Designing a nanobody against a carboxymuconolactone decarboxylase family protein

The target was a carboxymuconolactone decarboxylase family protein from Lactobacillales: MLETMPSNQKHLATFLADNCFGDYFTREGLTAQERELLIVAMLASMGGADVQLKGHIRNNDRIGNKKERLIETITILLPFIGYPRTLTALTCINEILPEKNKSSEKSSGVKSRSNLKNN

The starting nanobody, numbered sequentially like the target, was: QVQLVESGGGLVQAGDSLRLACAASGITFSNSAMGWFRQAPGKEREYIARISASDGKAYYADSVKGRYTISRDNAKNTAYLQMNSLKPEDTANYYCAAAVYEYEGPYLVYSLYWGQGTQVTVSS

Predicted starting complex, target first:
């Protein structure tokens, strides 16, 4: 449920809304999808921005950037930001976009074997 | 629950005009930046226009500048896109977007929401 902000704080909501659209919509050369991936990369690299990072993970999902694209995005960061920040970003991704539990999915675990056979 | 509902799409001929509307609910509309995007088959979603929350200024992609006008009516929680001099290459699914600030648990989070889209088809 959306909360109503106090009147003396609403300017931050409008500034944020205008800046985020400005970041996504006013410049040519990148799609909105590409910009959201970059924002995830930047927030993951900063550290200490997990609340904002989780919000942008949700935005990516809404715009059609699948979990696999987010994982590939933070994977390229690893040589630059190291394991702790990369694994923290992975934790945020898994928290917001949980996998179906693999331990409960074993009926036809053949998927892994099928992939091995076909490859 | 946030809901953005586009309307006004349809089949028109080149040179015609259409007016799209995006009715918003579940957000504080006056604090939300609103935008329009389009997606043709096999292409990525393309930015078209946006209108600022703070001052109501409108901005446009070069591809539609001079032909499209975005506006908002905060009393009706609705954003509009007037499309003039339509061309066959304007054929696409048109999406409304809202940039909103929302409370999630103890956290305040910036969210971007999308409507389901309305189809505009421009025949030659």

All structures and binding outcomes here were computed, not measured.

The first variant changed the binder's CDR3: Y to Q at position 107, Y to R at 110 and S to E at 111. Y107 had rested on target V51, while the other two grazed the target around N59. Given these changes, the model expected diminished binding. It found no reliable pose, leaving the cause unclear.

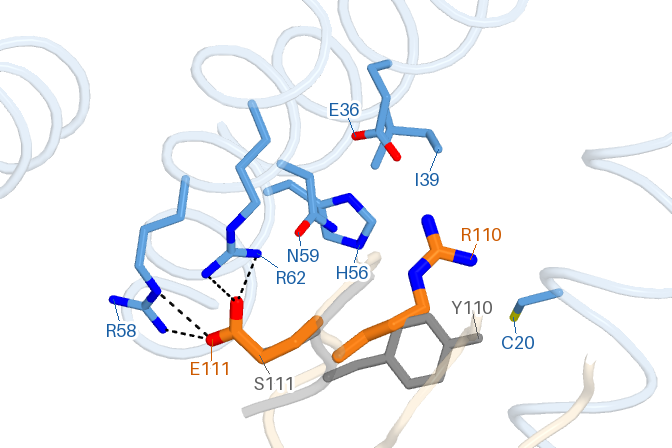
Y to R at 110 and S to E at 111 near target C20, R58 and R62, with old side chains gray, new ones orange and target residues blue. These views use one predicted model apiece and draw its polar contacts as dashes; a bond that most other predictions lack is treated as absent in the text.

Next came L to K at position 108, where the CDR3 leucine brushed target V51 and Q52. This binder was predicted to underperform the starting design. Its placement was uncertain, but a charge may have been unwelcome there.

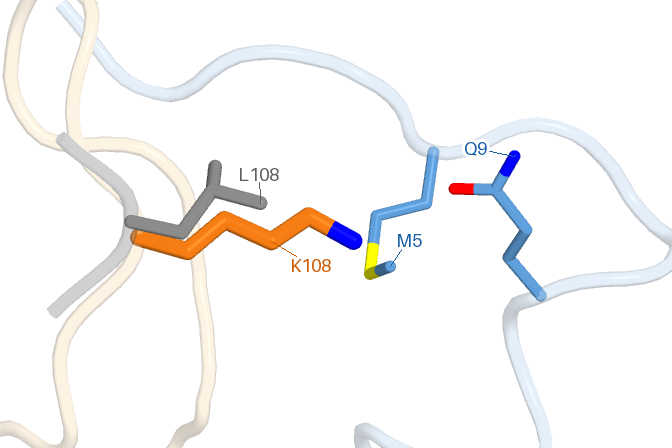
L to K at 108, overlaid on the earlier pose, near target M5 and Q9.

Another variant combined R to S at position 50, Y to R at 110 and L to V at 112. R50 in CDR2 had touched target G22 and T26, while L112 in CDR3 lay against target F21 and F25 and made a backbone hydrogen bond to N59. In the prediction, this looked like a step backward. No dependable structure emerged to explain it.

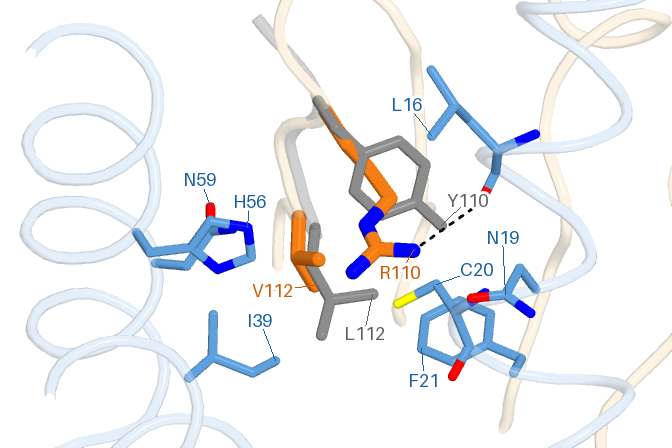
Y to R at 110 and L to V at 112 near target C20, F21 and N59.

Changing S to G at position 54 removed a CDR2 hydroxyl that hydrogen-bonded to target D18. The model expected essentially unaltered binding, so the starting design stayed. Nearby contacts with target T14 disappeared, but the backbone bond to D18 survived, suggesting that the hydroxyl was dispensable.

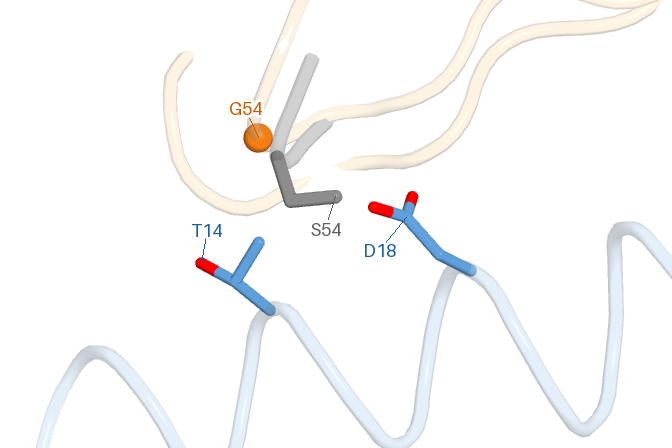
S to G at 54 beside target T14 and D18.

The next variant made N to D at position 31 in CDR1, Y to W at 103 in CDR3 and S to E at 111. N31 had leaned on target T14, Y103 skimmed target E3, and S111 scarcely reached target N59 and R62. This binder outperformed the start in the prediction and became the best design so far. W103 hydrogen-bonded to target E3 and covered E3 through P6, E111 formed salt bridges with target R58 and R62, and D31 made little contact. The larger ring and the charge pairing were both plausible contributors, though neither was tested alone.

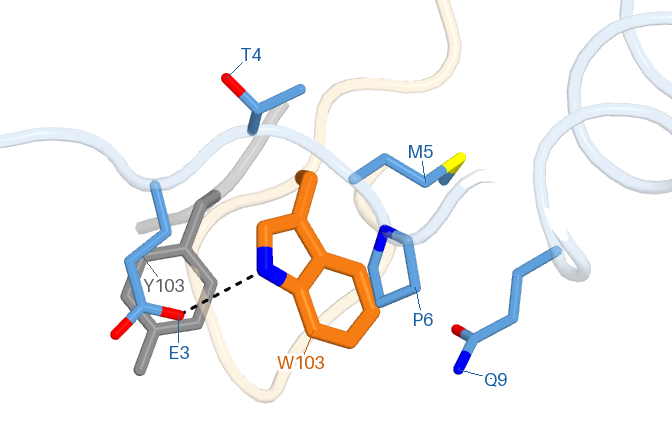
Y to W at 103 beside target E3, T4, M5 and P6.

On that design came S to Y at position 52, A to G at 53 and E to K at 111. In CDR2, S52 had grazed target D18 and A53 had bonded to it through the backbone, while E111 held the two salt bridges. As modelled, the variant looked like a setback. It had no trustworthy pose, though lysine facing two target arginines would probably be repelled.

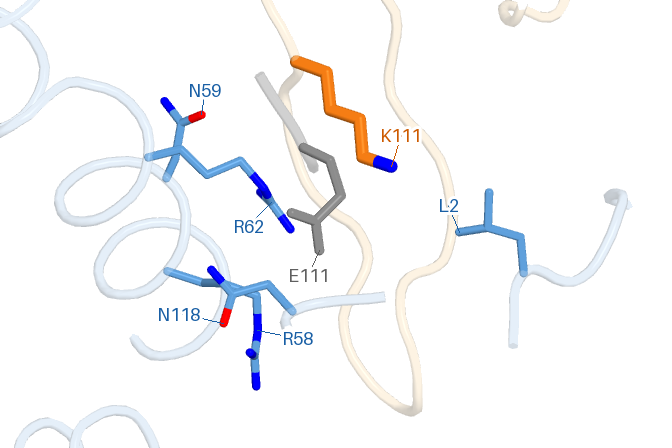
E to K at 111 near target R58, N59 and R62.

Y to D at position 107 replaced the ring resting on target V51. The model expected about the same binding, and tyrosine stayed. Aspartate also touched V51, so that contact apparently needed no ring.

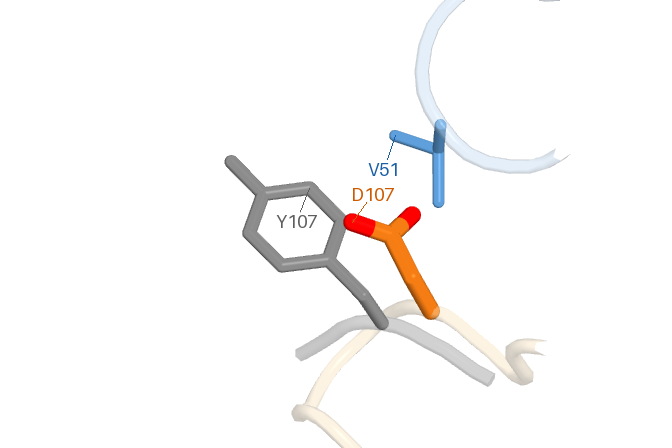
Y to D at 107 beside target V51.

L to R at position 112 replaced a leucine that sat against target F21, F25 and N59, with backbone bonds to N59 and R62. This binder was predicted to fall far short of the best design so far. It could not be placed reliably, and a long, charged side chain probably suited the aromatic patch poorly.

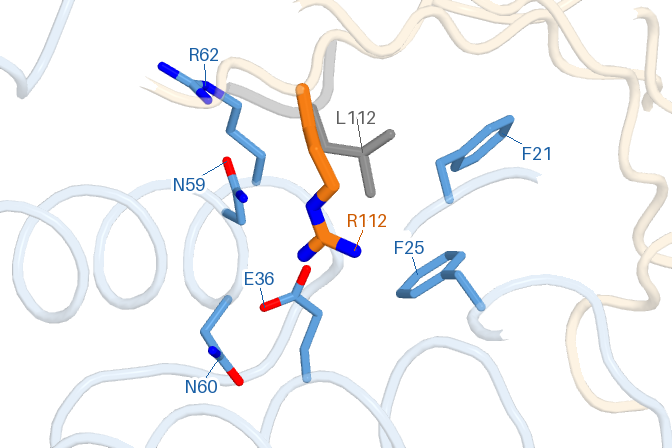
L to R at 112, overlaid on the earlier pose, near target F21, F25 and R62.

Y to G at position 101 removed a CDR3 ring lying on target A13, L16 and A17. In the model this looked like an improvement, and it was kept. Glycine hardly touched those residues, but binder L108 now reached target L12 and L16, and binder E104 reached target V51. A few other contacts were lost, yet the extra room or flexibility may have let the loop settle better.

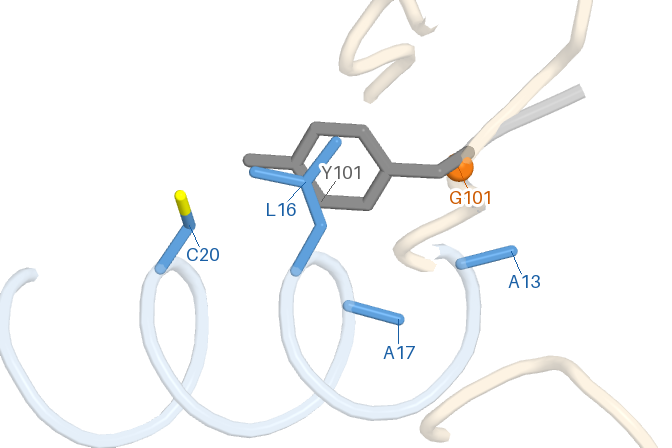
Y to G at 101 beside target A13, L16 and A17.

Three CDR3 changes followed: A to L at position 99, W to Y at 103 and E to S at 111. A99 had touched target F21, W103 target M5, and E111 the two target arginines. Given these, the model expected greatly diminished binding. With no credible pose, crowding at F21, the smaller ring and the missing charge all remained possible causes.

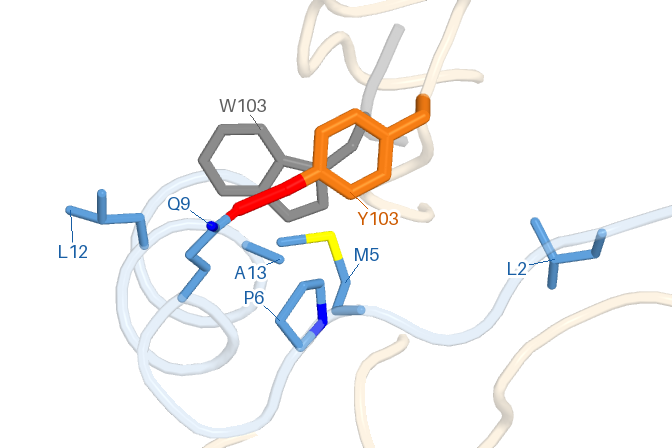
W to Y at 103 near target M5, P6 and L12.

Y to V at position 110 shortened a residue that by now contacted target L16, C20 and H56, with a backbone bond to N59. This binder was predicted to outperform the best design so far and replaced it. Valine kept all but the H56 contact, while binder W103 gained target L12 and binder L112 gained target C20. Removing the rigid ring perhaps let its neighbours fit more closely.

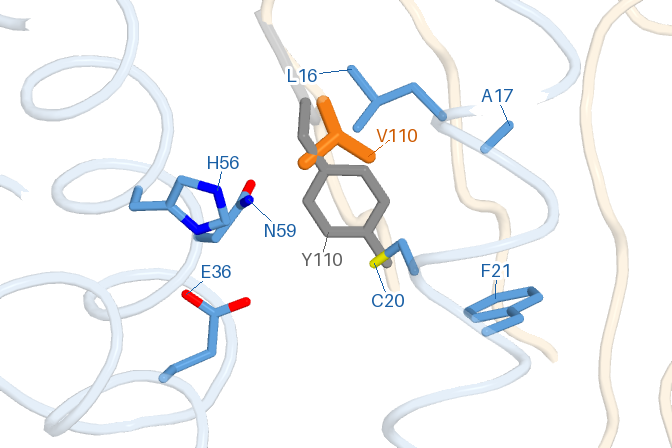
Y to V at 110 among target L16, C20, H56 and N59.

Y to Q at position 107 was then tried alone, with the tyrosine still against target V51. The prediction looked like a step forward, and the change was carried on. Glutamine kept that contact and added a hydrogen bond to target Q52. That bond likely explained the gain, since neither tyrosine nor aspartate had made it.

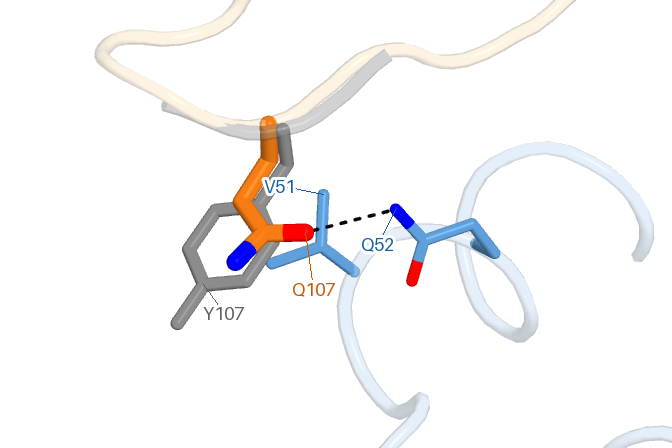
Y to Q at 107 beside target V51 and Q52.

V to R at position 110 replaced the valine lying on target L16 and C20. The model expected weaker binding, so valine stayed. Arginine preserved the contacts and added target F25, so the contacts alone did not explain the loss. Its charge may have lacked a polar partner.

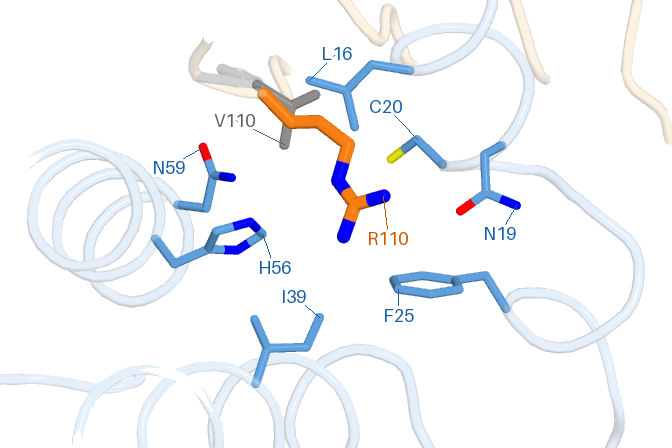
V to R at 110 among target L16, N19, C20 and F25.

The next variant joined R to S at position 50, V to R at 110 and L to V at 112. On the target, R50 had touched F21 and G22, V110 had touched L16 and C20, and L112 had touched C20, F21, E36 and N59. This binder beat the best design so far in the prediction, and all three changes were kept. R110 now hydrogen-bonded to target N19, V112 retained both backbone bonds, and S50 touched target F21. Binder S52 gained target D18, and binder Y59 gained target G22 and T26. The smaller residues may have given R110 room to find a partner. The same three residues had fared worse in the starting design, so their value apparently depended on the intervening changes.

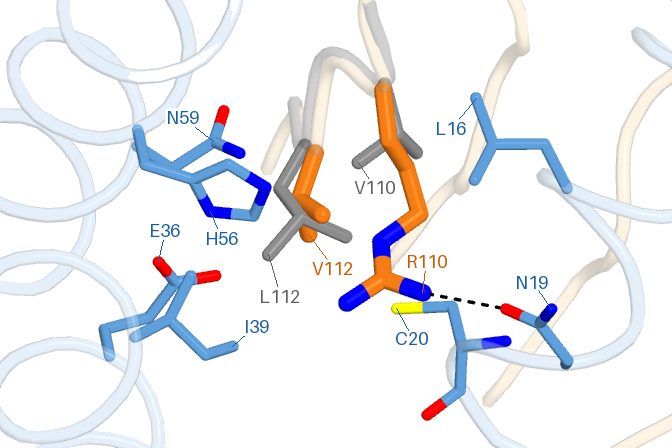
L to V at 112 and V to R at 110 near target N19, C20 and N59.

Then came A to G at position 33, G to Y at 101 and R to Y at 110. A33 in CDR1 had rested on target A17 and F21, G101 had skimmed the helix around target L16, and R110 had bonded to target N19. As computed, this looked like a large step backward. No pose was reliable, but the result was consistent with the earlier gains from removing each tyrosine.

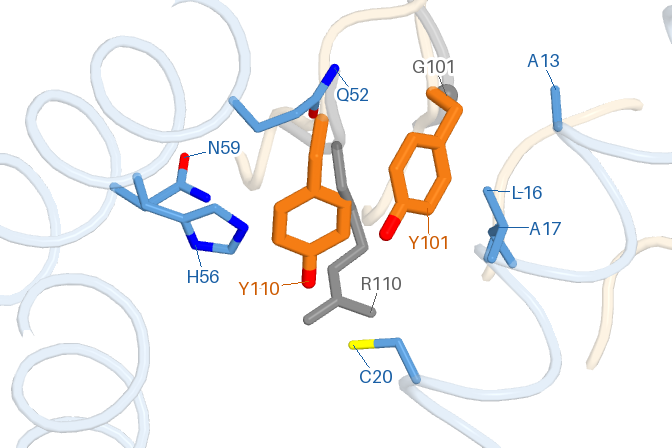
R to Y at 110 and G to Y at 101 near target A13, L16 and C20.

Another variant made G to E at position 35 in CDR1, S to N at 52 and S to N at 54. G35 had just reached target F21, and both serines had contacted target D18. The model expected much weaker binding. E35 pressed on F21, N52 stayed on D18, and N54 traded the side-chain bond to D18 for one to target T14. The binder's framework lost contacts from F37 to target F21 and F25 and from Y47 to F25, while binder D55 came near the like-charged D18. An acid in the aromatic patch and charge repulsion could both have contributed.

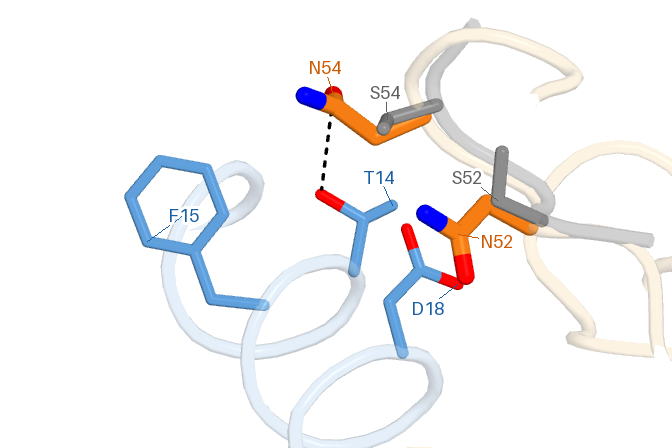
S to N at 54 and at 52 beside target T14, F15 and D18.

Y to H at position 59 in CDR2 was combined with L to I at 108 and Y to G at 113 in CDR3. Y59 had covered target G22, D23 and T26, L108 had covered target L12, A13 and L16, and Y113 had lain on target R62. This binder was predicted to underperform the best design so far by a wide margin. It gave no dependable pose, though packing may have suffered at any of the three sites.

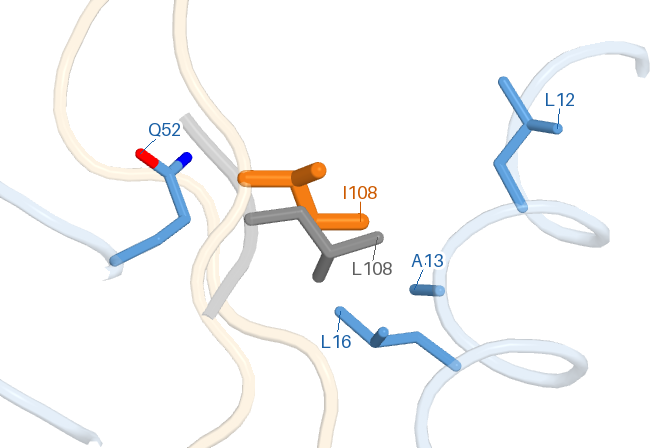
L to I at 108 near target L12, A13, L16 and Q52.

The best design overall carried D31, S50, G101, W103, Q107, R110, E111 and V112. It was predicted to bind far better than the start, with a confidently modelled interface: QVQLVESGGGLVQAGDSLRLACAASGITFSDSAMGWFRQAPGKEREYIASISASDGKAYYADSVKGRYTISRDNAKNTAYLQMNSLKPEDTANYYCAAAVGEWEGPQLVREVYWGQGTQVTVSS

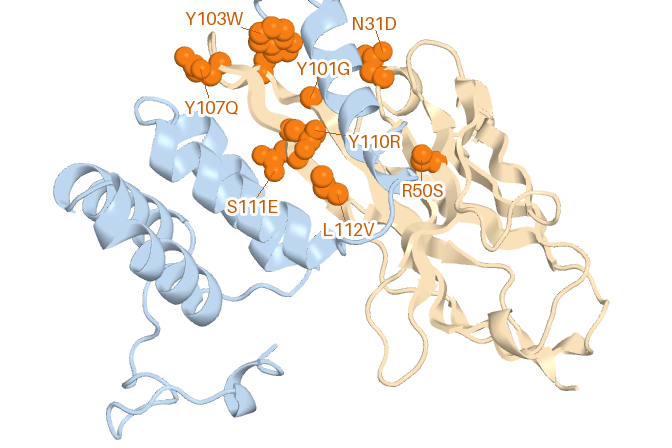
The final complex, with the target pale blue, the binder pale orange and side chains that differ from the start as orange spheres.

The predictions favored a binder that covered target F21 and F25 with uncharged residues: small A33, S50 and A99 beside aromatic F37 and Y47. CDR2 held target D18 through backbone bonds at 53 and 54, with binder Y59 lying across target G22 and T26. In CDR3, single changes supported glycine at 101, glutamine at 107 for target Q52, and leucine over lysine at 108. Combined changes supported tryptophan at 103 against the target's N-terminal stretch and glutamate at 111 facing target R58 and R62.

Binder positions 110 and 112 held target N59 through backbone bonds. Valine was favored over tyrosine at 110, and arginine there was favored only alongside S50 and V112 in the already altered binder. The predictions argued against a positive charge at 108 or 112 and a bulky ring at 101. Less certainly, because the changes came in groups, they also disfavored lysine at 111, an acid at 35 and larger residues at 52 or 99.